# Mutating a minibinder against a Ferrimonas chorismate pyruvate-lyase

The target was a probable chorismate pyruvate-lyase from Ferrimonas.

Target sequence: MTATTLEALNQADVHPVIDLTLPPGKLLPWLQDKGSLTLKLKALCRRFEVEPLQEGVGPALQPGPGWDLGQSLWQRVVLLKLDGVPWVYAITEVPGSTLASSTIDFPNLGNQPLGERLFASGSLVRGPLQVCRYGGRSSASLQAKKLGYPVADGLWGRQREFELEGQSLRVSEVFLPPAYQTLLLSA

Starting binder sequence: DVTIEQVADDDNFDPDDALVQAFLAQGLTVTVTARTPSGRIRRVEYRLLGEDVVIVNFLPDLDPPRR

All structures and effects here were predicted by computer, and none was measured in a lab.

## 1. D14L, Q21N and V53D

In the starting binder, V53 on strand 4 lay against target C132 and Y134. Q21 on helix 1 touched target V17 and hydrogen-bonded to the I18 backbone, while loop residue D14 had no steady partner.

The mutant scored below the start, which remained the working design. N21 kept the backbone bond. D53 hydrogen-bonded to target Q62 and G135 but left C132, and the binder shifted. A charge may have suited this nonpolar patch poorly, although its effect was not isolated.

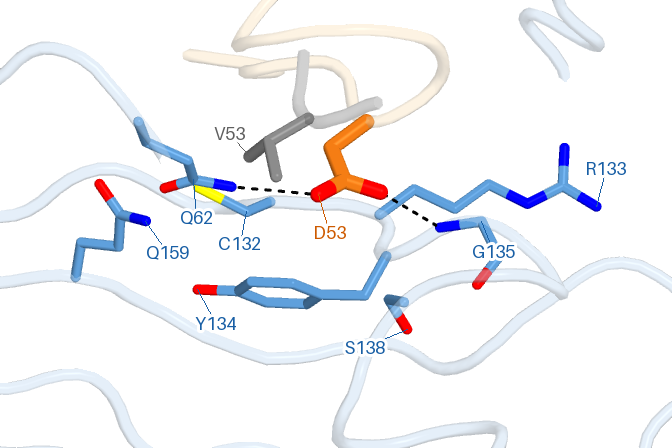
V53D near target Q62, C132, Y134 and G135, with the old side chain in gray, the new one in orange and target residues in blue. These views use one predicted model apiece and draw its polar contacts as dashes; the text follows the consensus of the predictions, so the two can differ.

## 2. L49I, E51K and D52Y

Binder L49 on strand 3 rested on target Q62 and P63, and loop residue E51 grazed target I18. Its neighbor D52 formed a salt bridge with target R137, touched S138 and shared a backbone hydrogen bond with G135.

Predicted binding was greatly reduced. The binder could not be placed with confidence, leaving its new contacts unknown. Removing two acids and adding a lysine near target R137 plausibly spoiled the charge match.

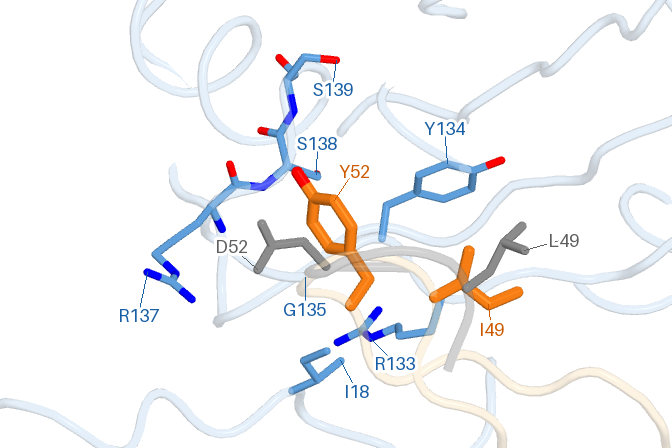
D52Y and L49I, laid onto the earlier design's pose, with target Y134, G135, R137 and S138.

## 3. D16I, V44F and F58L

F58, on binder strand 4, nestled among target L22, P23, L28 and V131. V44 on strand 3 only brushed target L22, and loop residue D16 made no lasting contact.

The modelled interaction got weaker. L58 retained only target L28, while F44 now leaned on target L22. Leucine was probably too small to span the hydrophobic patch, and a ring added elsewhere did not appear to compensate.

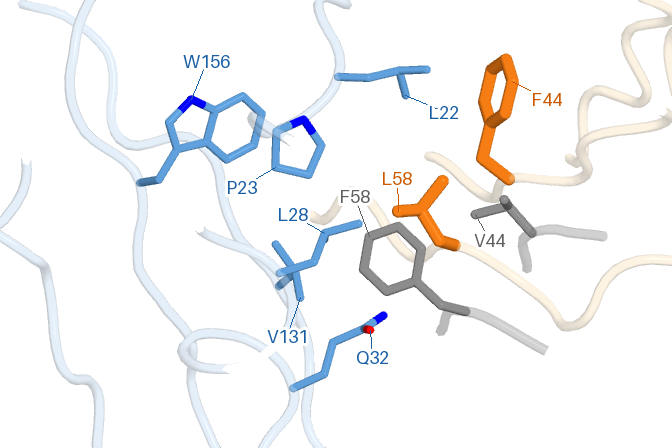
F58L and V44F beside target L22, P23, L28 and V131.

## 4. F13W, R42I and D52Y

Binder loop residue F13 lay on target L22, which R42 on strand 3 scarcely reached. D52 held its salt bridge to target R137.

This mutant underperformed in silico. W13 stayed on target L22, and I42 had no steady contact. Y52 preserved the backbone bond and packing but could not form the salt bridge, a plausible cost. Binder V54 and F58 also lost some packing.

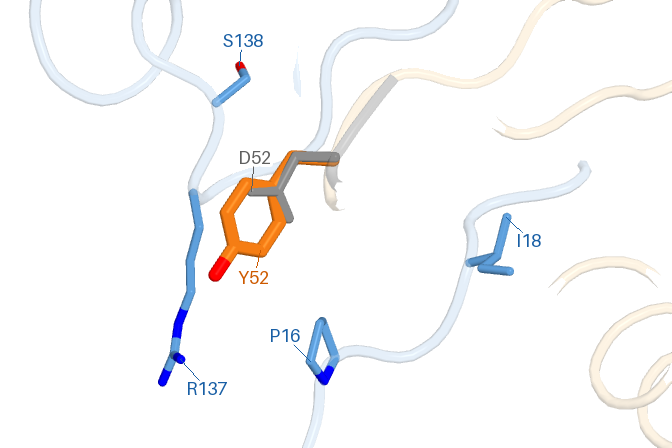
D52Y with target P16, I18, R137 and S138.

## 5. L24E, R47T and V53Y

The binder's helical L24 lightly touched target L20, and R47 on strand 3 skimmed target Q130. V53 sat against target C132 and Y134.

The predicted effect was strongly negative, and no reliable binding arrangement emerged. Tyrosine may have been too bulky at position 53, or glutamate unwelcome beside target L20, but there were no contacts to check either idea against.

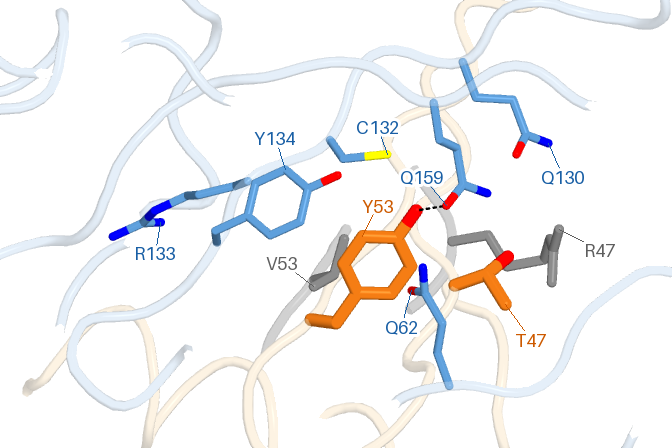
V53Y and R47T with target Q130, C132 and Y134.

## 6. L49R, D52N and V53L

These mutations clustered around the binder loop between strands 3 and 4. L49 had touched target Q62 and P63, D52 had paired with target R137, and V53 had covered target C132 and Y134.

The mutant scored far below the working design, with its position on the target uncertain. Asparagine removed a negative charge and leucine enlarged a compact strand residue, which together may have unsettled the fit.

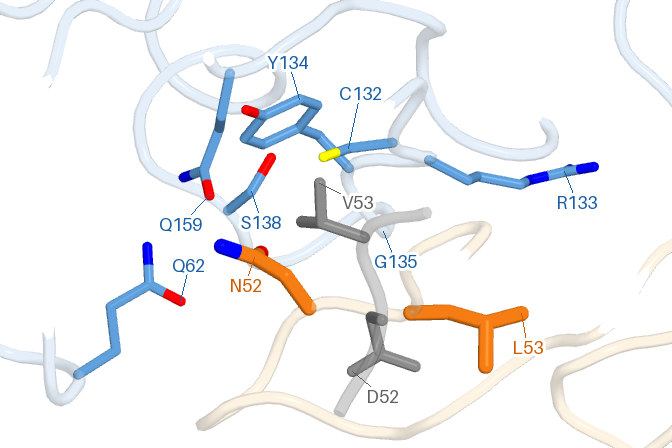
D52N and V53L near target C132, Y134, G135 and S138.

## 7. L48I, L49R and D52A

On binder strand 3, L48 made glancing contact with target I18, and L49 lay on target Q62 and P63. D52 tied the adjoining loop to target G135, R137 and S138.

Predicted binding was reduced. In a shifted complex, I48 met target I18, and R49 hydrogen-bonded to target Q130 and Q159 near the positively charged R170. A52 kept none of the aspartate's contacts, a loss that probably outweighed the new bonds.

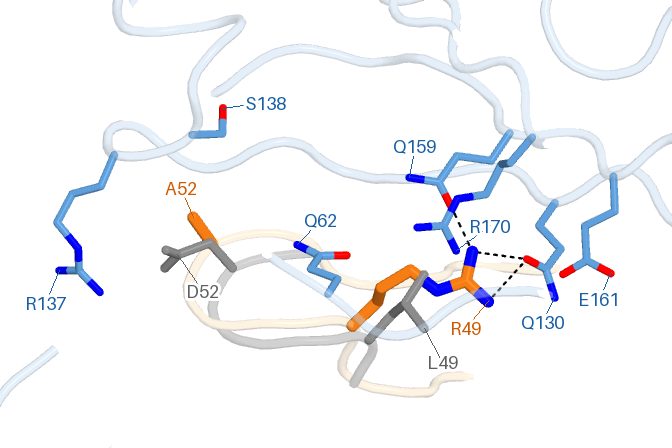
D52A and L49R with target Q130, R137, Q159 and R170.

## 8. V53H, V56Q and F58V

All three positions lay on binder strand 4. V53 touched target C132 and Y134, V56 touched target W156 and paired with the V131 backbone, and F58 covered the patch around target L28.

The predicted effect was negative. H53 gained hydrogen bonds to target Q62 and Q159, Q56 to target T21 and W156, and the V58 backbone to target Q32. However, V58 no longer reached target L22 or V131. Polar groups must shed water to pair up, so the added bonds may not have repaid the lost packing.

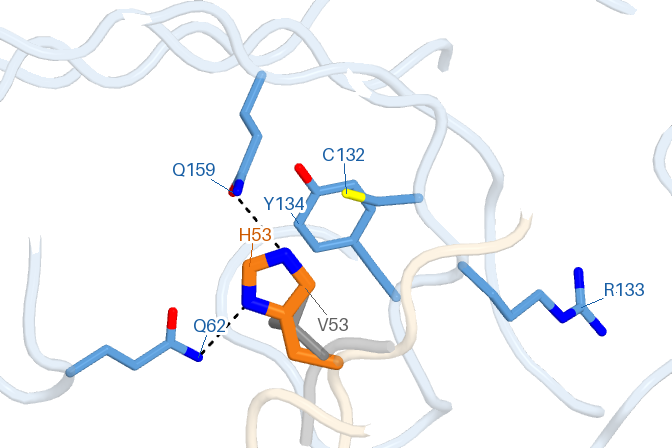
V53H among target Q62, C132, Y134 and Q159.

## 9. Q21N, A25R and L48R

Binder Q21 contacted target V17 and the I18 backbone. A25, a helical turn away, had no steady partner, and L48 just reached target I18.

Predicted binding improved, and this mutant became the working design, carrying all three mutations forward. N21 kept its predecessor's contacts and added packing on target I18, while R25 lay against target H15. R48 had no lasting contact, but binder D17 now engaged target D19 and L20. A better seated helix was a likely explanation, though no single mutation could be credited, and Q21N had also appeared in the weaker first mutant.

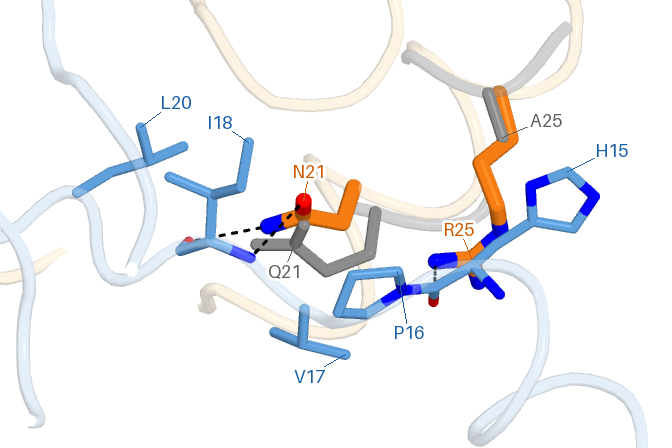
Q21N and A25R beside target H15, V17 and I18.

## 10. D14S, D17N and L49R

In the new working design, D14 hydrogen-bonded to target T21. D17 bonded to the target's L20 backbone but sat against the like-charged D19. Binder L49 still rested on target Q62 and P63.

The modelled interaction got stronger, and all three mutations joined the working design. S14 both bonded to and packed against target T21. N17 kept the backbone bond and added a hydrogen bond to target D19. R49 reached target Q130 and Q159 and formed a salt bridge with E161, although R170 was close. Binder Y46 also gained a bond to the target's L20 backbone.

Relieved repulsion and the new salt bridge plausibly both helped. L49R had earlier appeared in weaker mutants, but those had also replaced D52.

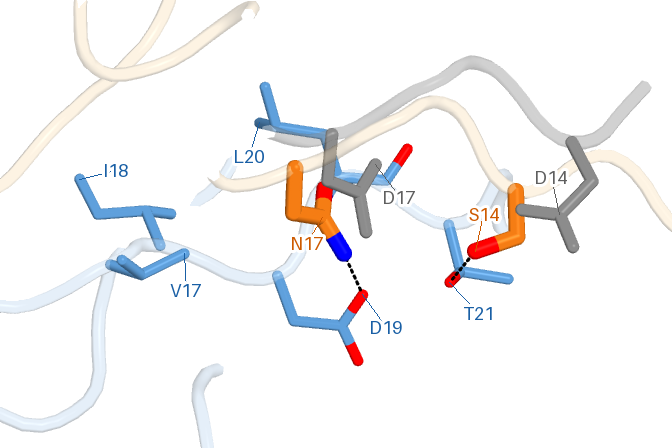
D17N and D14S near target D19, L20 and T21.

## 11. D10G, G50S and P64R

Binder loop residues D10 and P64 had no regular contact with the target. G50 on strand 3 brushed target Q62 and P63.

Predicted binding was essentially unchanged, and the mutations were not kept. S50 settled against target Q62, S14 lost its packing on target T21, and G10 and R64 found no partners. These peripheral changes apparently mattered little or cancelled out.

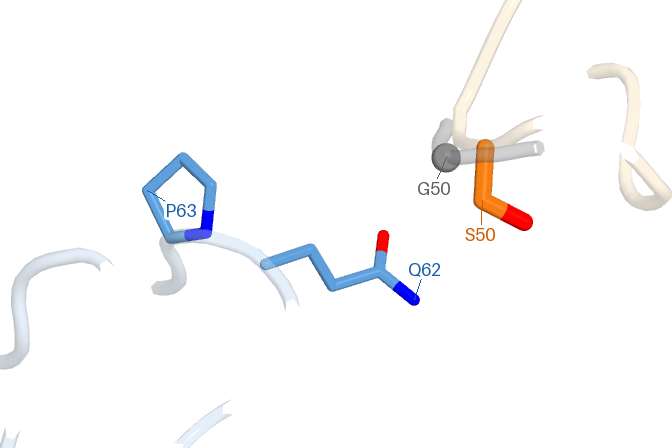
G50S next to target Q62 and P63.

## 12. N17R, Y46W and R49D

Binder N17 hydrogen-bonded to target D19 and, like Y46 on strand 3, to the target's L20 backbone. R49 engaged target Q130, Q159 and E161.

The mutant scored below the working design. R17 gained a salt bridge with target D19, but the binder shifted, W46 moved onto target T21 and L22, and both bonds to L20 disappeared. D49 made only faint contact. One new charge pair seemingly could not replace the lost network.

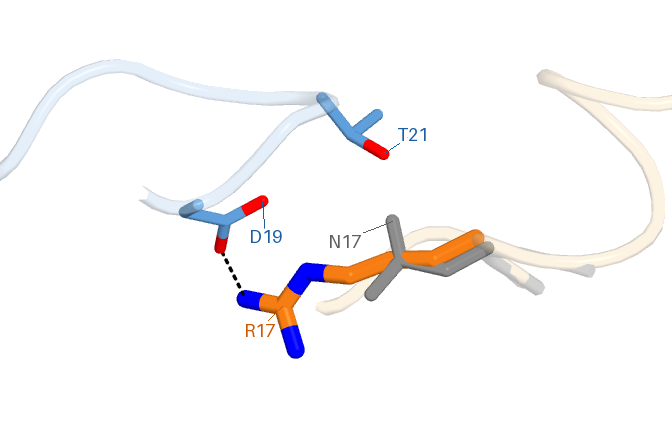
N17R with target D19 and T21, the old binder laid onto the new pose.

## 13. F13T, R25S and F58S

Binder F13 and F58 both pressed on target L22, with F13 also pairing with its backbone and F58 extending to target P23, L28 and V131. R25 lay against target H15.

The modelled interaction got much weaker. The binder moved, T13 and S25 hardly reached their former partners, and S58 had no steady contact. Small polar side chains probably could not stand in for two aromatic rings on this hydrophobic surface.

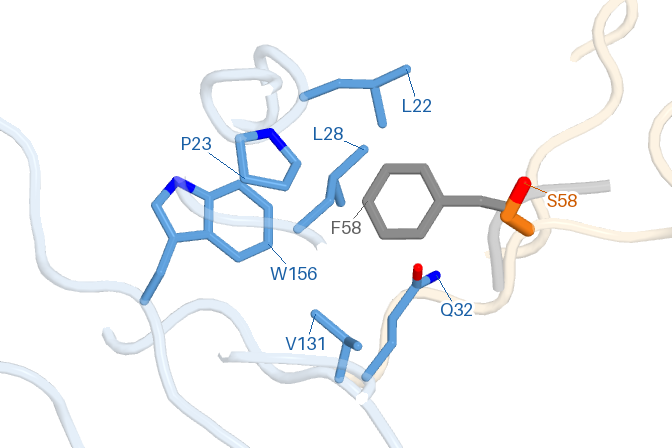
F58S with target L22, P23, L28 and V131.

## 14. N17Q, Q26R and R49L

On the binder helix, N17 bonded to target D19 and L20, while Q26 had no lasting partner. R49 made its polar contacts with target Q130, Q159 and E161.

This combination underperformed the working design in silico. Q17 kept its bonds and added one to target T21, but binder S14 lost its hold there. R26 stayed unengaged, and L49 returned to target Q62 and P63. The result fitted a useful role for R49, though the longer Q17 may also have displaced S14.

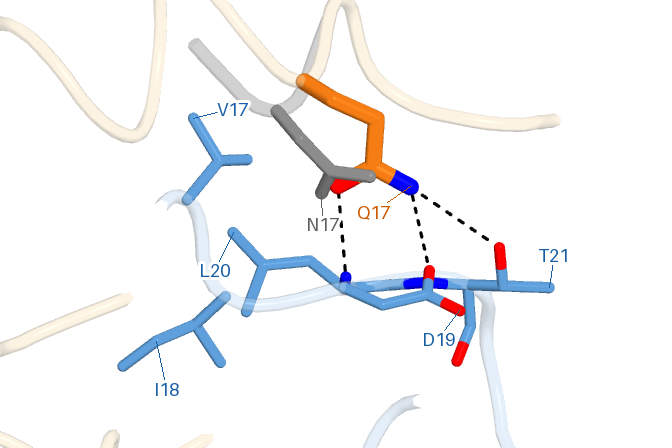
N17Q beside target D19, L20 and T21.

## 15. R25N, Y46V and E51M

Binder R25 touched target H15, and Y46 both packed against and bonded to target L20. In this working design, E51 formed a salt bridge with target R137.

The predicted effect was negative. N25 and V46 still touched their partners, but V46 lacked the hydrogen bond, and M51 traded the salt bridge for contact with target H15 and P16. Either lost polar interaction could have contributed.

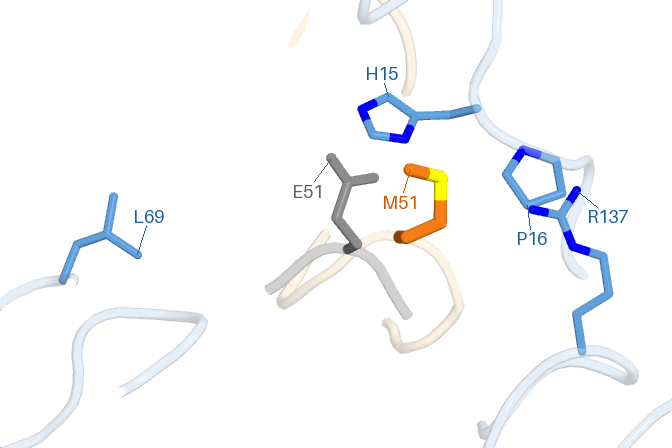
E51M with target H15, P16 and R137.

## 16. F13I, S14L and V20M

The binder loop held target L22 through F13 and target T21 through S14. V20, on the helix, touched target L20.

Predicted binding was reduced. M20 kept its contact, but I13 and L14 only grazed the target, and binder Y46 lost its backbone bond to target L20. The loop probably needed a particular shape and hydrogen bonding that hydrophobicity alone did not supply.

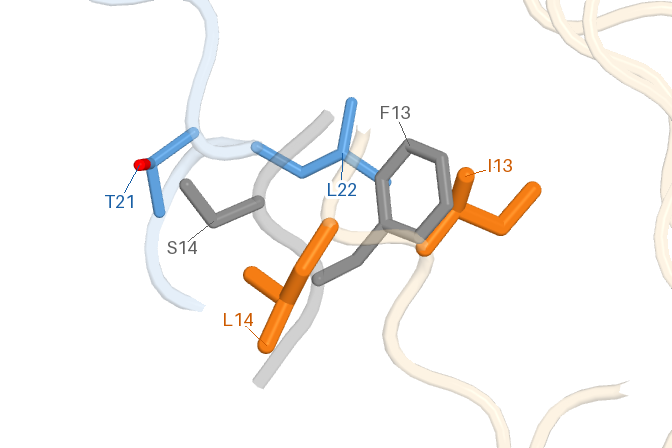
F13I and S14L near target T21 and L22.

## The final design and what the predictions favored

The best design was mutant 10, which scored far above the start and had a confidently predicted interface. It carried D14S, D17N, Q21N, A25R, L48R and L49R.

Final binder sequence: DVTIEQVADDDNFSPDNALVNAFLRQGLTVTVTARTPSGRIRRVEYRRRGEDVVIVNFLPDLDPPRR

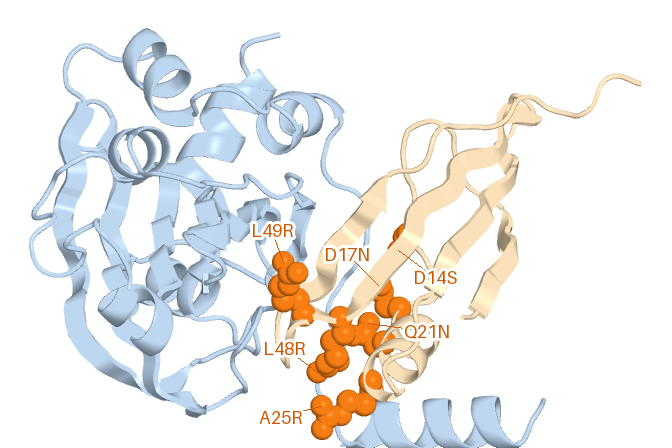
The whole final complex, with the target in pale blue, the binder in pale orange and side chains that differ from the start as orange spheres.

Because mutations always came in groups, preferences at single positions were inferred. The predictions favored a binder whose strand 4 paired through the backbones of V54 and V56 with target R133 and V131. Around that pairing they favored a compact valine at 53 and phenylalanines at 13 and 58, against the hydrophobic surface around target L22.

Along target H15 to T21, the preferred binder offered short, neutral hydrogen-bonding side chains at 14, 17 and 21, supported by R25 and Y46. It also matched charges, with acids at 51 and 52 facing target R137 and, provided D52 was kept, arginine at 49 facing target E161.

The predictions argued against shrinking the aromatic side chains, removing those acids, placing larger or charged residues at 53, and adding hydrogen bonds at the expense of hydrophobic packing.